# Shaping a minibinder against a Rothia single-stranded DNA-binding protein

Our starting design was a 68-residue minibinder, modelled with one of its strands paired against a strand of the target, single-stranded DNA-binding protein from Rothia.

The target sequence: MGNLADDPVLRYGPDGKAWVSGRIIENKKDRYDPITKTWVKNENKLVLSYKLSGALAEHFAQSAKKGQRWVITGDLVTREFEKDGVRRSMTEIIGTDAAASVMFGTTSFTRASSGHH

The starting design: GRTVRVELEPYRDARGRRRPNVVVPVPPGERGSLSARDVRRVHRRFLRGEISEAEAARELADRWLASQ

Every structure and binding effect here was computed, not measured, and could be mistaken.

Along the paired strands, the binder's Val22 and Val24 made backbone hydrogen bonds with the target's Tyr12 and Leu10, while its Glu9 formed a salt bridge with target Arg11. A binder loop reached the target helix bearing Gln62 and Lys65. The binder's first helix lay against target Pro14, Asp15 and Gly16, and Trp64, on its second helix, rested on target Leu10.

A script chose the substitutions, which were all in the binder, and built each candidate from the best design so far.

## 1. Position 28

The binder bearing proline 28 to serine was predicted to underperform the starting design. This loop proline had rested against target Lys65, and with serine there was no dependable pose. Losing the ring's rigidity or its nonpolar surface may have been the cost.

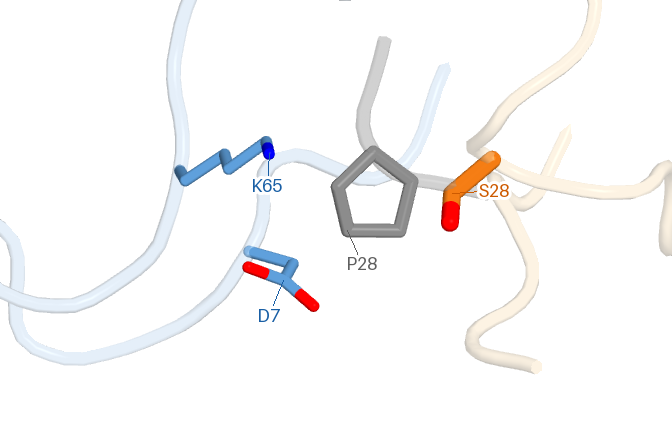
Proline 28 to serine, laid onto the earlier pose near target Asp7 and Lys65, with the old side chain gray, the new one orange and target residues blue. Dashes in these pictures mark polar contacts in a single prediction; only those that persist from model to model count as bonds in the text.

## 2. Positions 28 and 32

With proline 28 to glutamate and glycine 32 to serine, the binder was expected to bind less readily. The backbone of Gly32 had hydrogen-bonded to target Gln62. Glutamate could in principle pair with target Lys65, but the placement was too uncertain to tell, and either loop change could have been responsible.

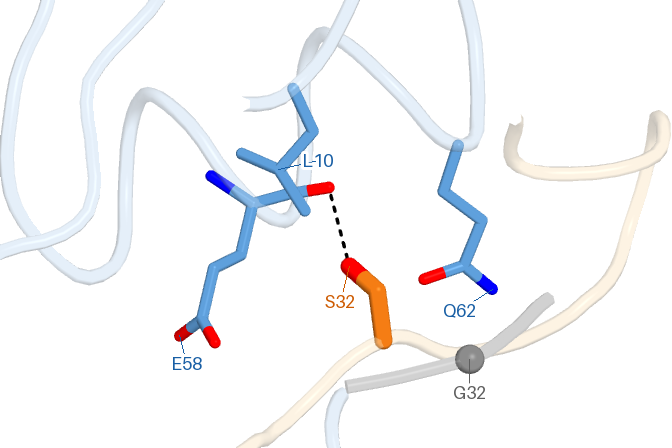
Glycine 32 to serine, with target Leu10, Glu58 and Gln62.

## 3. Positions 34 and 36

Leucine 34 to isoleucine, with alanine 36 to glycine, ranked below the starting design in the predictions. Loop residue Leu34 had packed against target Tyr12 and hydrogen-bonded to it through the backbone, while Ala36, in the first helix, had touched target Gly16. No reliable complex emerged to separate the effects.

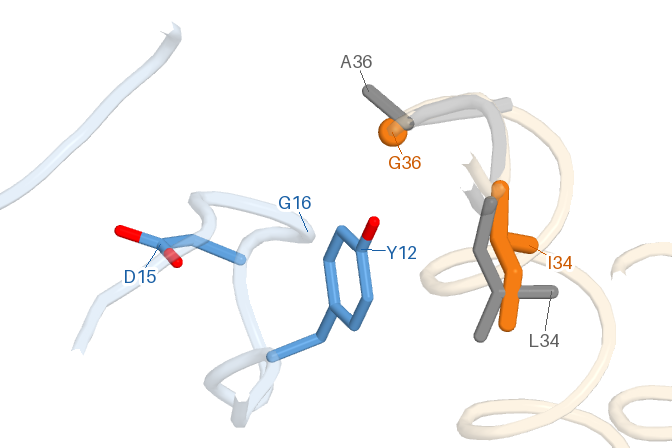
Leucine 34 to isoleucine and alanine 36 to glycine, with target Tyr12, Asp15 and Gly16.

## 4. Position 24

Valine 24 to threonine brought a large loss in predicted affinity. Val24 sat in the pairing strand, bonded to the backbone of target Leu10 and packed against Tyr12; its replacement left the pose unresolved. Threonine has nearly valine's shape but trades a methyl for a hydroxyl, so this spot probably disfavored a polar group.

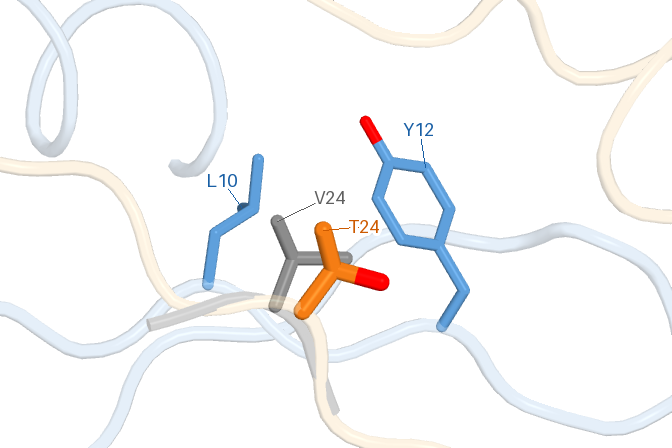
Valine 24 to threonine, with target Leu10 and Tyr12.

## 5. Positions 31 and 34

The binder bearing arginine 31 to glycine and leucine 34 to isoleucine was predicted to outperform the starting design. Arg31 had only grazed target Gln62 and Thr110, and glycine still grazed Gln62. Ile34 kept both the hydrogen bond and the packing with target Tyr12, and binder Val24 gained packing against target Leu10. Glycine may have let the loop settle, though neither substitution was tested alone. Both were carried forward.

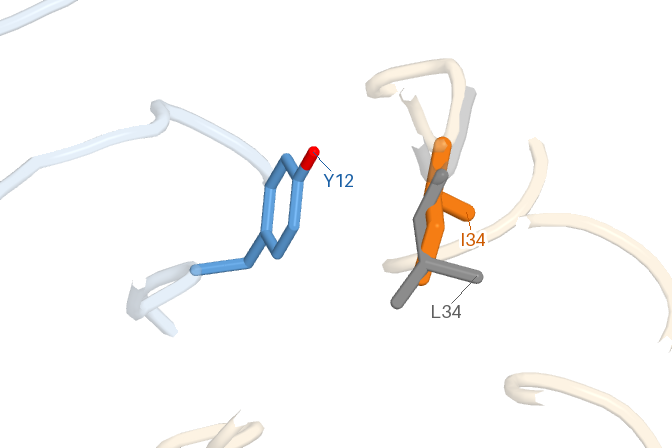
Leucine 34 to isoleucine, with target Tyr12.

## 6. Positions 9 and 29

Given glutamate 9 to aspartate and glycine 29 to glutamate, the binder was expected to bind much less readily, and the model could not place it with confidence. Aspartate keeps the charge but may have been too short to reach target Arg11 from the first strand. Alternatively, glutamate may have strained the loop where Gly29 had skimmed target Gln62.

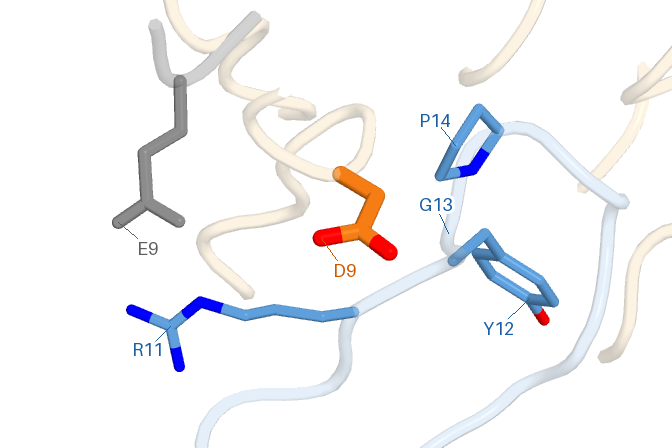
Glutamate 9 to aspartate, laid onto the earlier pose, with target Arg11, Tyr12, Gly13 and Pro14.

## 7. Positions 30 and 34

Glutamate 30 to leucine, with isoleucine 34 to leucine, stood far below the best design so far in the predictions. Glu30 had made only glancing contact with target Gln62, and the pose now became uncertain. Leucine at 34 had already engaged target Tyr12 in the starting design, which cast suspicion on position 30.

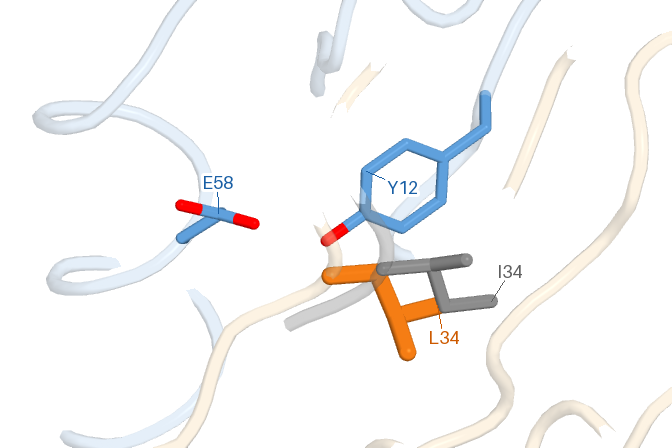
Isoleucine 34 to leucine, with target Tyr12 and Glu58.

## 8. Positions 31 and 43

Glycine 31 to glutamine, with histidine 43 to tyrosine, gave a loss in computed affinity. Gly31 had brushed target Gln62, and His43, in the first helix, had leaned on target Pro14. Both replacements added bulk, but without a trustworthy pose we could not tell whether either crowded the interface.

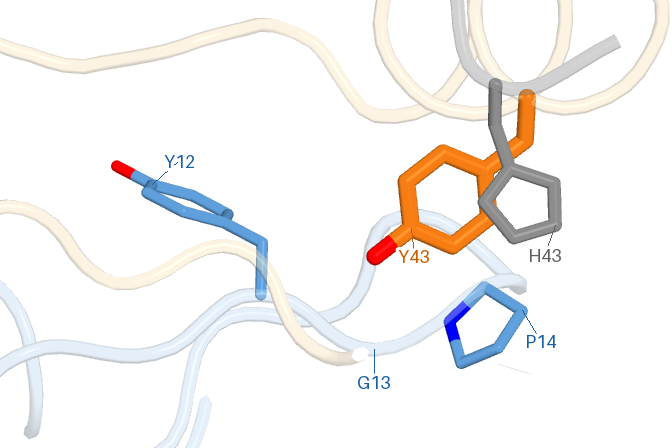
Histidine 43 to tyrosine, with target Tyr12, Gly13 and Pro14.

## 9. Positions 19 and 40

The binder bearing arginine 19 to isoleucine and arginine 40 to methionine was predicted to underperform badly, with no settled placement. Arg19, in the pairing strand, had lain against target Pro14. Arg40, in the first helix, had packed on target Asp15 and hydrogen-bonded to its backbone. Methionine's side chain cannot donate that bond, and losing both positive charges near an aspartate may also have hurt.

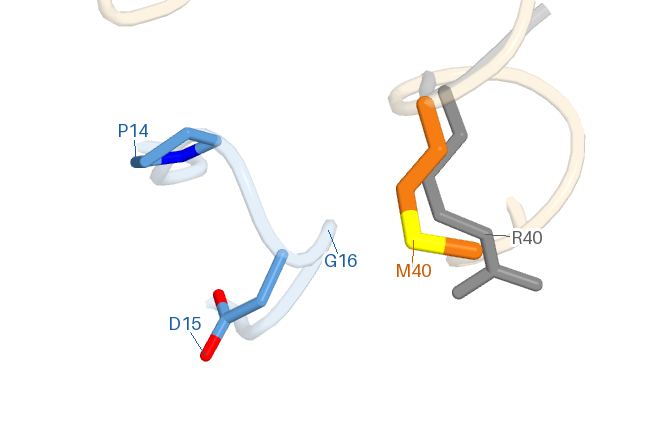
Arginine 40 to methionine, with target Pro14, Asp15 and Gly16.

## 10. Position 30

With glutamate 30 to leucine alone, the binder was expected to bind far less readily, and its position was again unclear. This substitution was therefore enough to account for candidate 7. The faint contact between Glu30 and target Gln62 did not explain so large an effect.

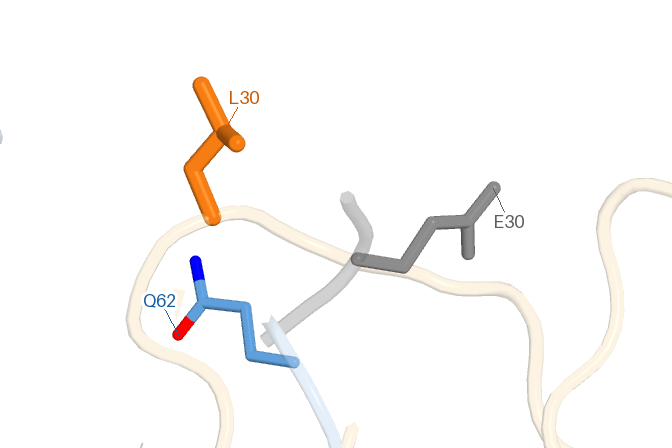
Glutamate 30 to leucine, laid onto the earlier pose, with target Gln62.

## 11. Positions 22 and 30

Valine 22 to leucine, with glutamate 30 to serine, fell far short of the best design so far in the predictions and yielded no firm pose. Val22 had paired with and packed against target Tyr12, and leucine is larger and less inclined to form strands. But Glu30 was also gone, so the blame could not be assigned.

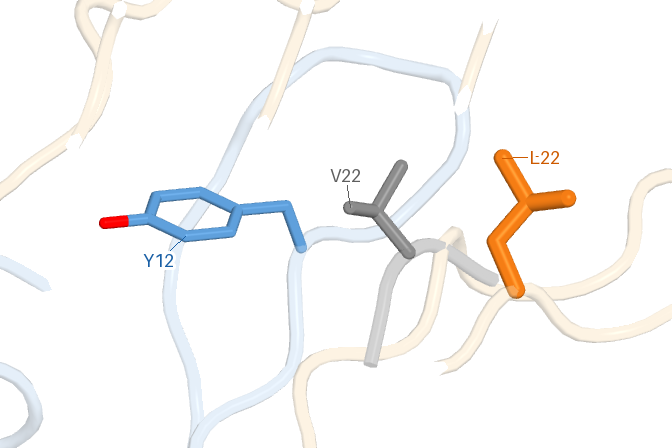
Valine 22 to leucine, laid onto the earlier pose, with target Tyr12.

## 12. Position 20

Proline 20 to valine produced a gain in predicted affinity. Proline had only just reached target Pro14, and valine lightly brushed Tyr12, Gly13 and Pro14, hardly enough to explain the gain. More likely valine, which favors strands and restores a backbone NH, steadied the pairing strand. It was carried forward.

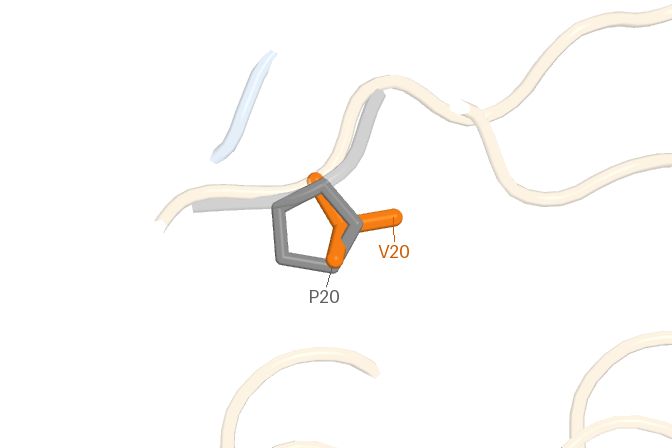
Proline 20 to valine, with no target residue close enough to be drawn.

## 13. Positions 34 and 66

The binder bearing isoleucine 34 to valine and alanine 66 to valine was predicted to underperform the best design so far. Val34 still packed on target Tyr12 but lost the backbone hydrogen bond. Binder Val26 came away from target Leu10 and Ala61, while binder Pro27 met Ala61. Position 66, in the second helix, had no lasting target contact either way, so the smaller residue at 34 seemed the likelier cause.

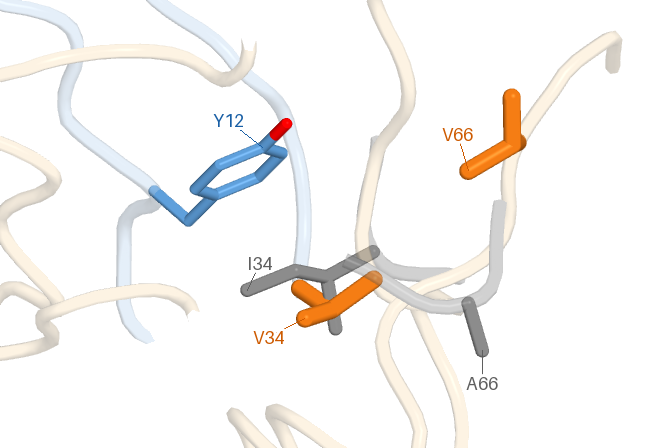
Isoleucine 34 to valine and alanine 66 to valine, with target Tyr12.

## 14. Positions 26 and 36

With valine 26 to aspartate and alanine 36 to glycine, the binder was expected to bind more readily. Loop position 26 traded packing on target Leu10 and Ala61 for a salt bridge with Lys65, while Gly36 only grazed target Gly16. Binder Pro27 settled against target Ala61 and Gln62, and the Gly31 backbone bonded to Gln62, although Val24 lost its packing on target Tyr12.

The charge pair and better-seated loop plausibly explained the gain, but neither substitution was isolated. Both were carried forward. Ile34 and Gly36, unfavorable together in candidate 3, now coexisted in the best design so far, which suggested that their surroundings mattered.

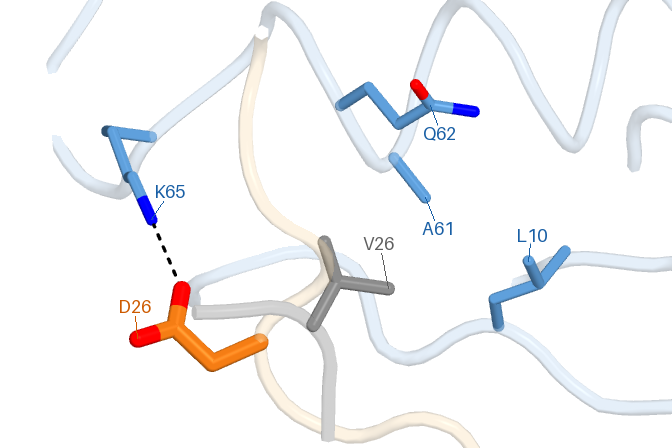
Valine 26 to aspartate, with target Leu10, Ala61, Gln62 and Lys65.

## 15. Position 64

Tryptophan 64 to glutamine placed far behind the best design so far in the predictions. The tryptophan had packed against target Leu10 and Gln62, whereas glutamine held no lasting contact. Binder Val24 regained target Tyr12, but the salt bridge from Asp26 to target Lys65 disappeared. The broad ring probably both covered Leu10 and braced the nearby loop.

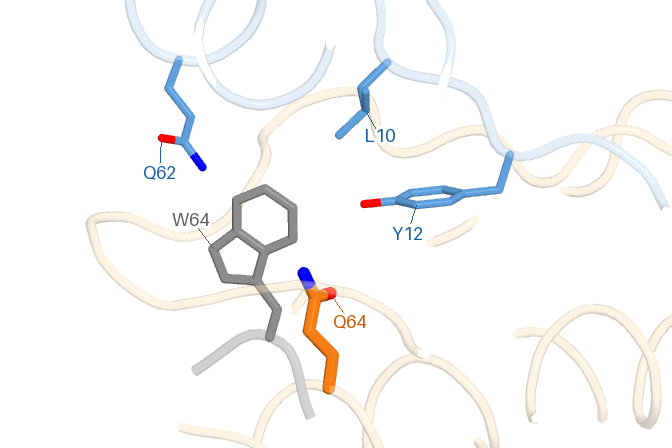
Tryptophan 64 to glutamine, with target Leu10, Tyr12 and Gln62.

## 16. Positions 11 and 21

Tyrosine 11 to isoleucine, with asparagine 21 to tyrosine, meant a loss in modelled affinity. Both original strand residues had touched the target only lightly. Now Ile11 packed on target Trp19, and the pose shifted: backbone bonds to target Tyr12 and Leu10 came from binder Tyr21 and Val23, as though the strand had slipped by one residue. Binder Glu9 lost target Arg11, and binder Arg19 lost target Pro14. The new contacts apparently did not make up for the old.

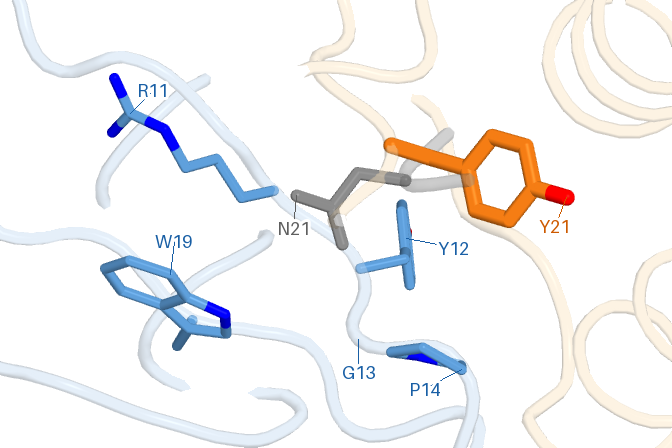
Asparagine 21 to tyrosine, with target Arg11, Tyr12, Gly13, Pro14 and Trp19.

## 17. Positions 43 and 46

The binder bearing histidine 43 to isoleucine and phenylalanine 46 to leucine was predicted to perform much like the best design so far, which we kept. Ile43 gave up the packing on target Pro14, and position 46, further along the helix, had no consistent target contact before or after.

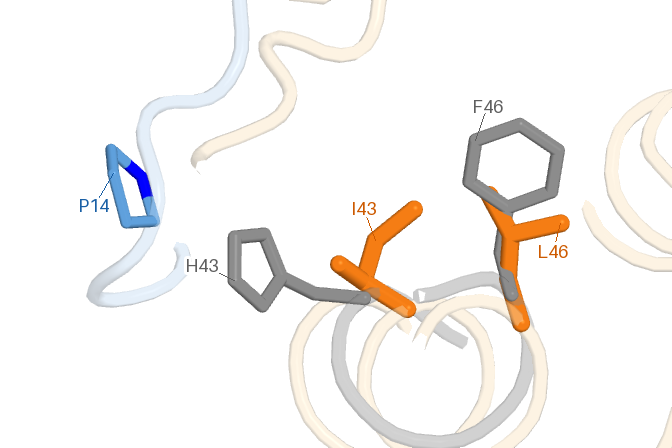
Histidine 43 to isoleucine and phenylalanine 46 to leucine, with target Pro14.

## 18. Positions 43 and 47

With histidine 43 to isoleucine and leucine 47 to glutamine, the binder was expected to bind about as before, and neither change was adopted. The contact with target Pro14 again lapsed. Neither leucine nor glutamine at helix position 47 engaged the target steadily.

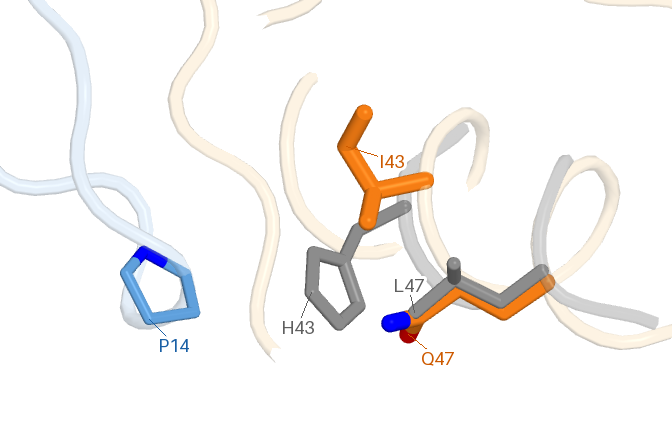
Histidine 43 to isoleucine and leucine 47 to glutamine, with target Pro14.

## 19. Position 43

Histidine 43 to isoleucine alone roughly matched the best design so far in the predictions, so histidine stayed. Isoleucine merely skimmed target Gly13 and Pro14, suggesting that histidine's packing there contributed little.

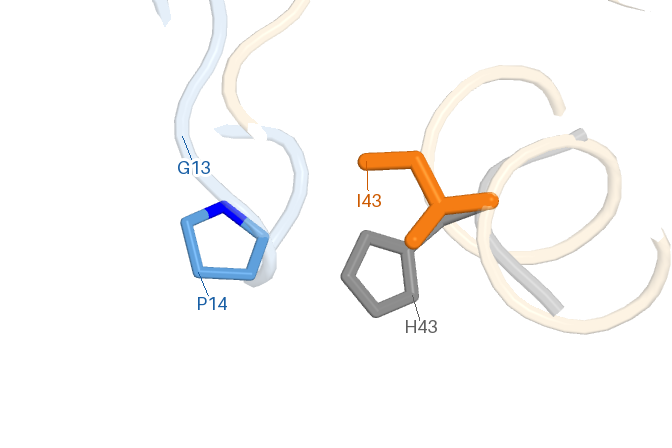
Histidine 43 to isoleucine, with target Gly13 and Pro14.

## The final design

The best design overall was candidate 14, carrying Val20, Asp26, Gly31, Ile34 and Gly36. It was predicted to bind far better than the start, with a confidently modelled interface.

The final sequence: GRTVRVELEPYRDARGRRRVNVVVPDPPGEGGSISGRDVRRVHRRFLRGEISEAEAARELADRWLASQ

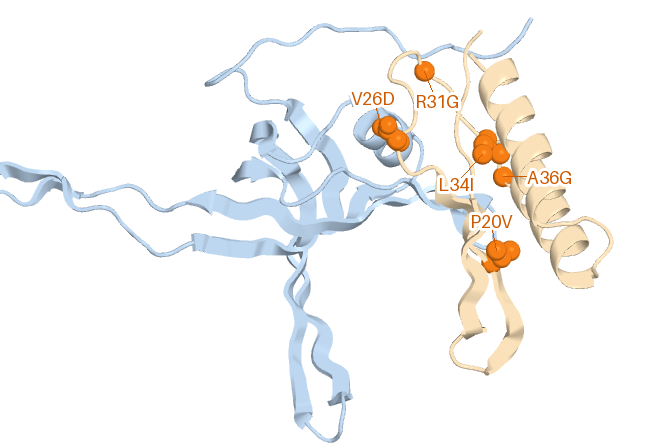
The whole final complex, with the target pale blue, the binder pale orange and the side chains that differ from the start as orange spheres.

## What this target wants

The predictions favored a binder strand held in register against target Leu10 to Tyr12, with valines at binder positions 22 and 24 and a strand-forming residue at 20. Around that pairing, they favored nonpolar cover: Ile34 on target Tyr12 and the large ring of Trp64 on target Leu10.

At the edges, the favored design set binder Glu9 against target Arg11, Asp26 against target Lys65, and Arg40 against the backbone of target Asp15. Its loop met target Gln62 through Pro27 and the backbones of Gly31 and Gly32. Much of this evidence came from paired substitutions, so individual contributions remained uncertain.

The clearest things to avoid, by these predictions, were a polar residue at binder position 24 or 64, serine for Pro28, and leucine for Glu30. Changes that slid the strand out of register were also disfavored, while positions 43, 46 and 47 tolerated the substitutions tried in the closing candidates.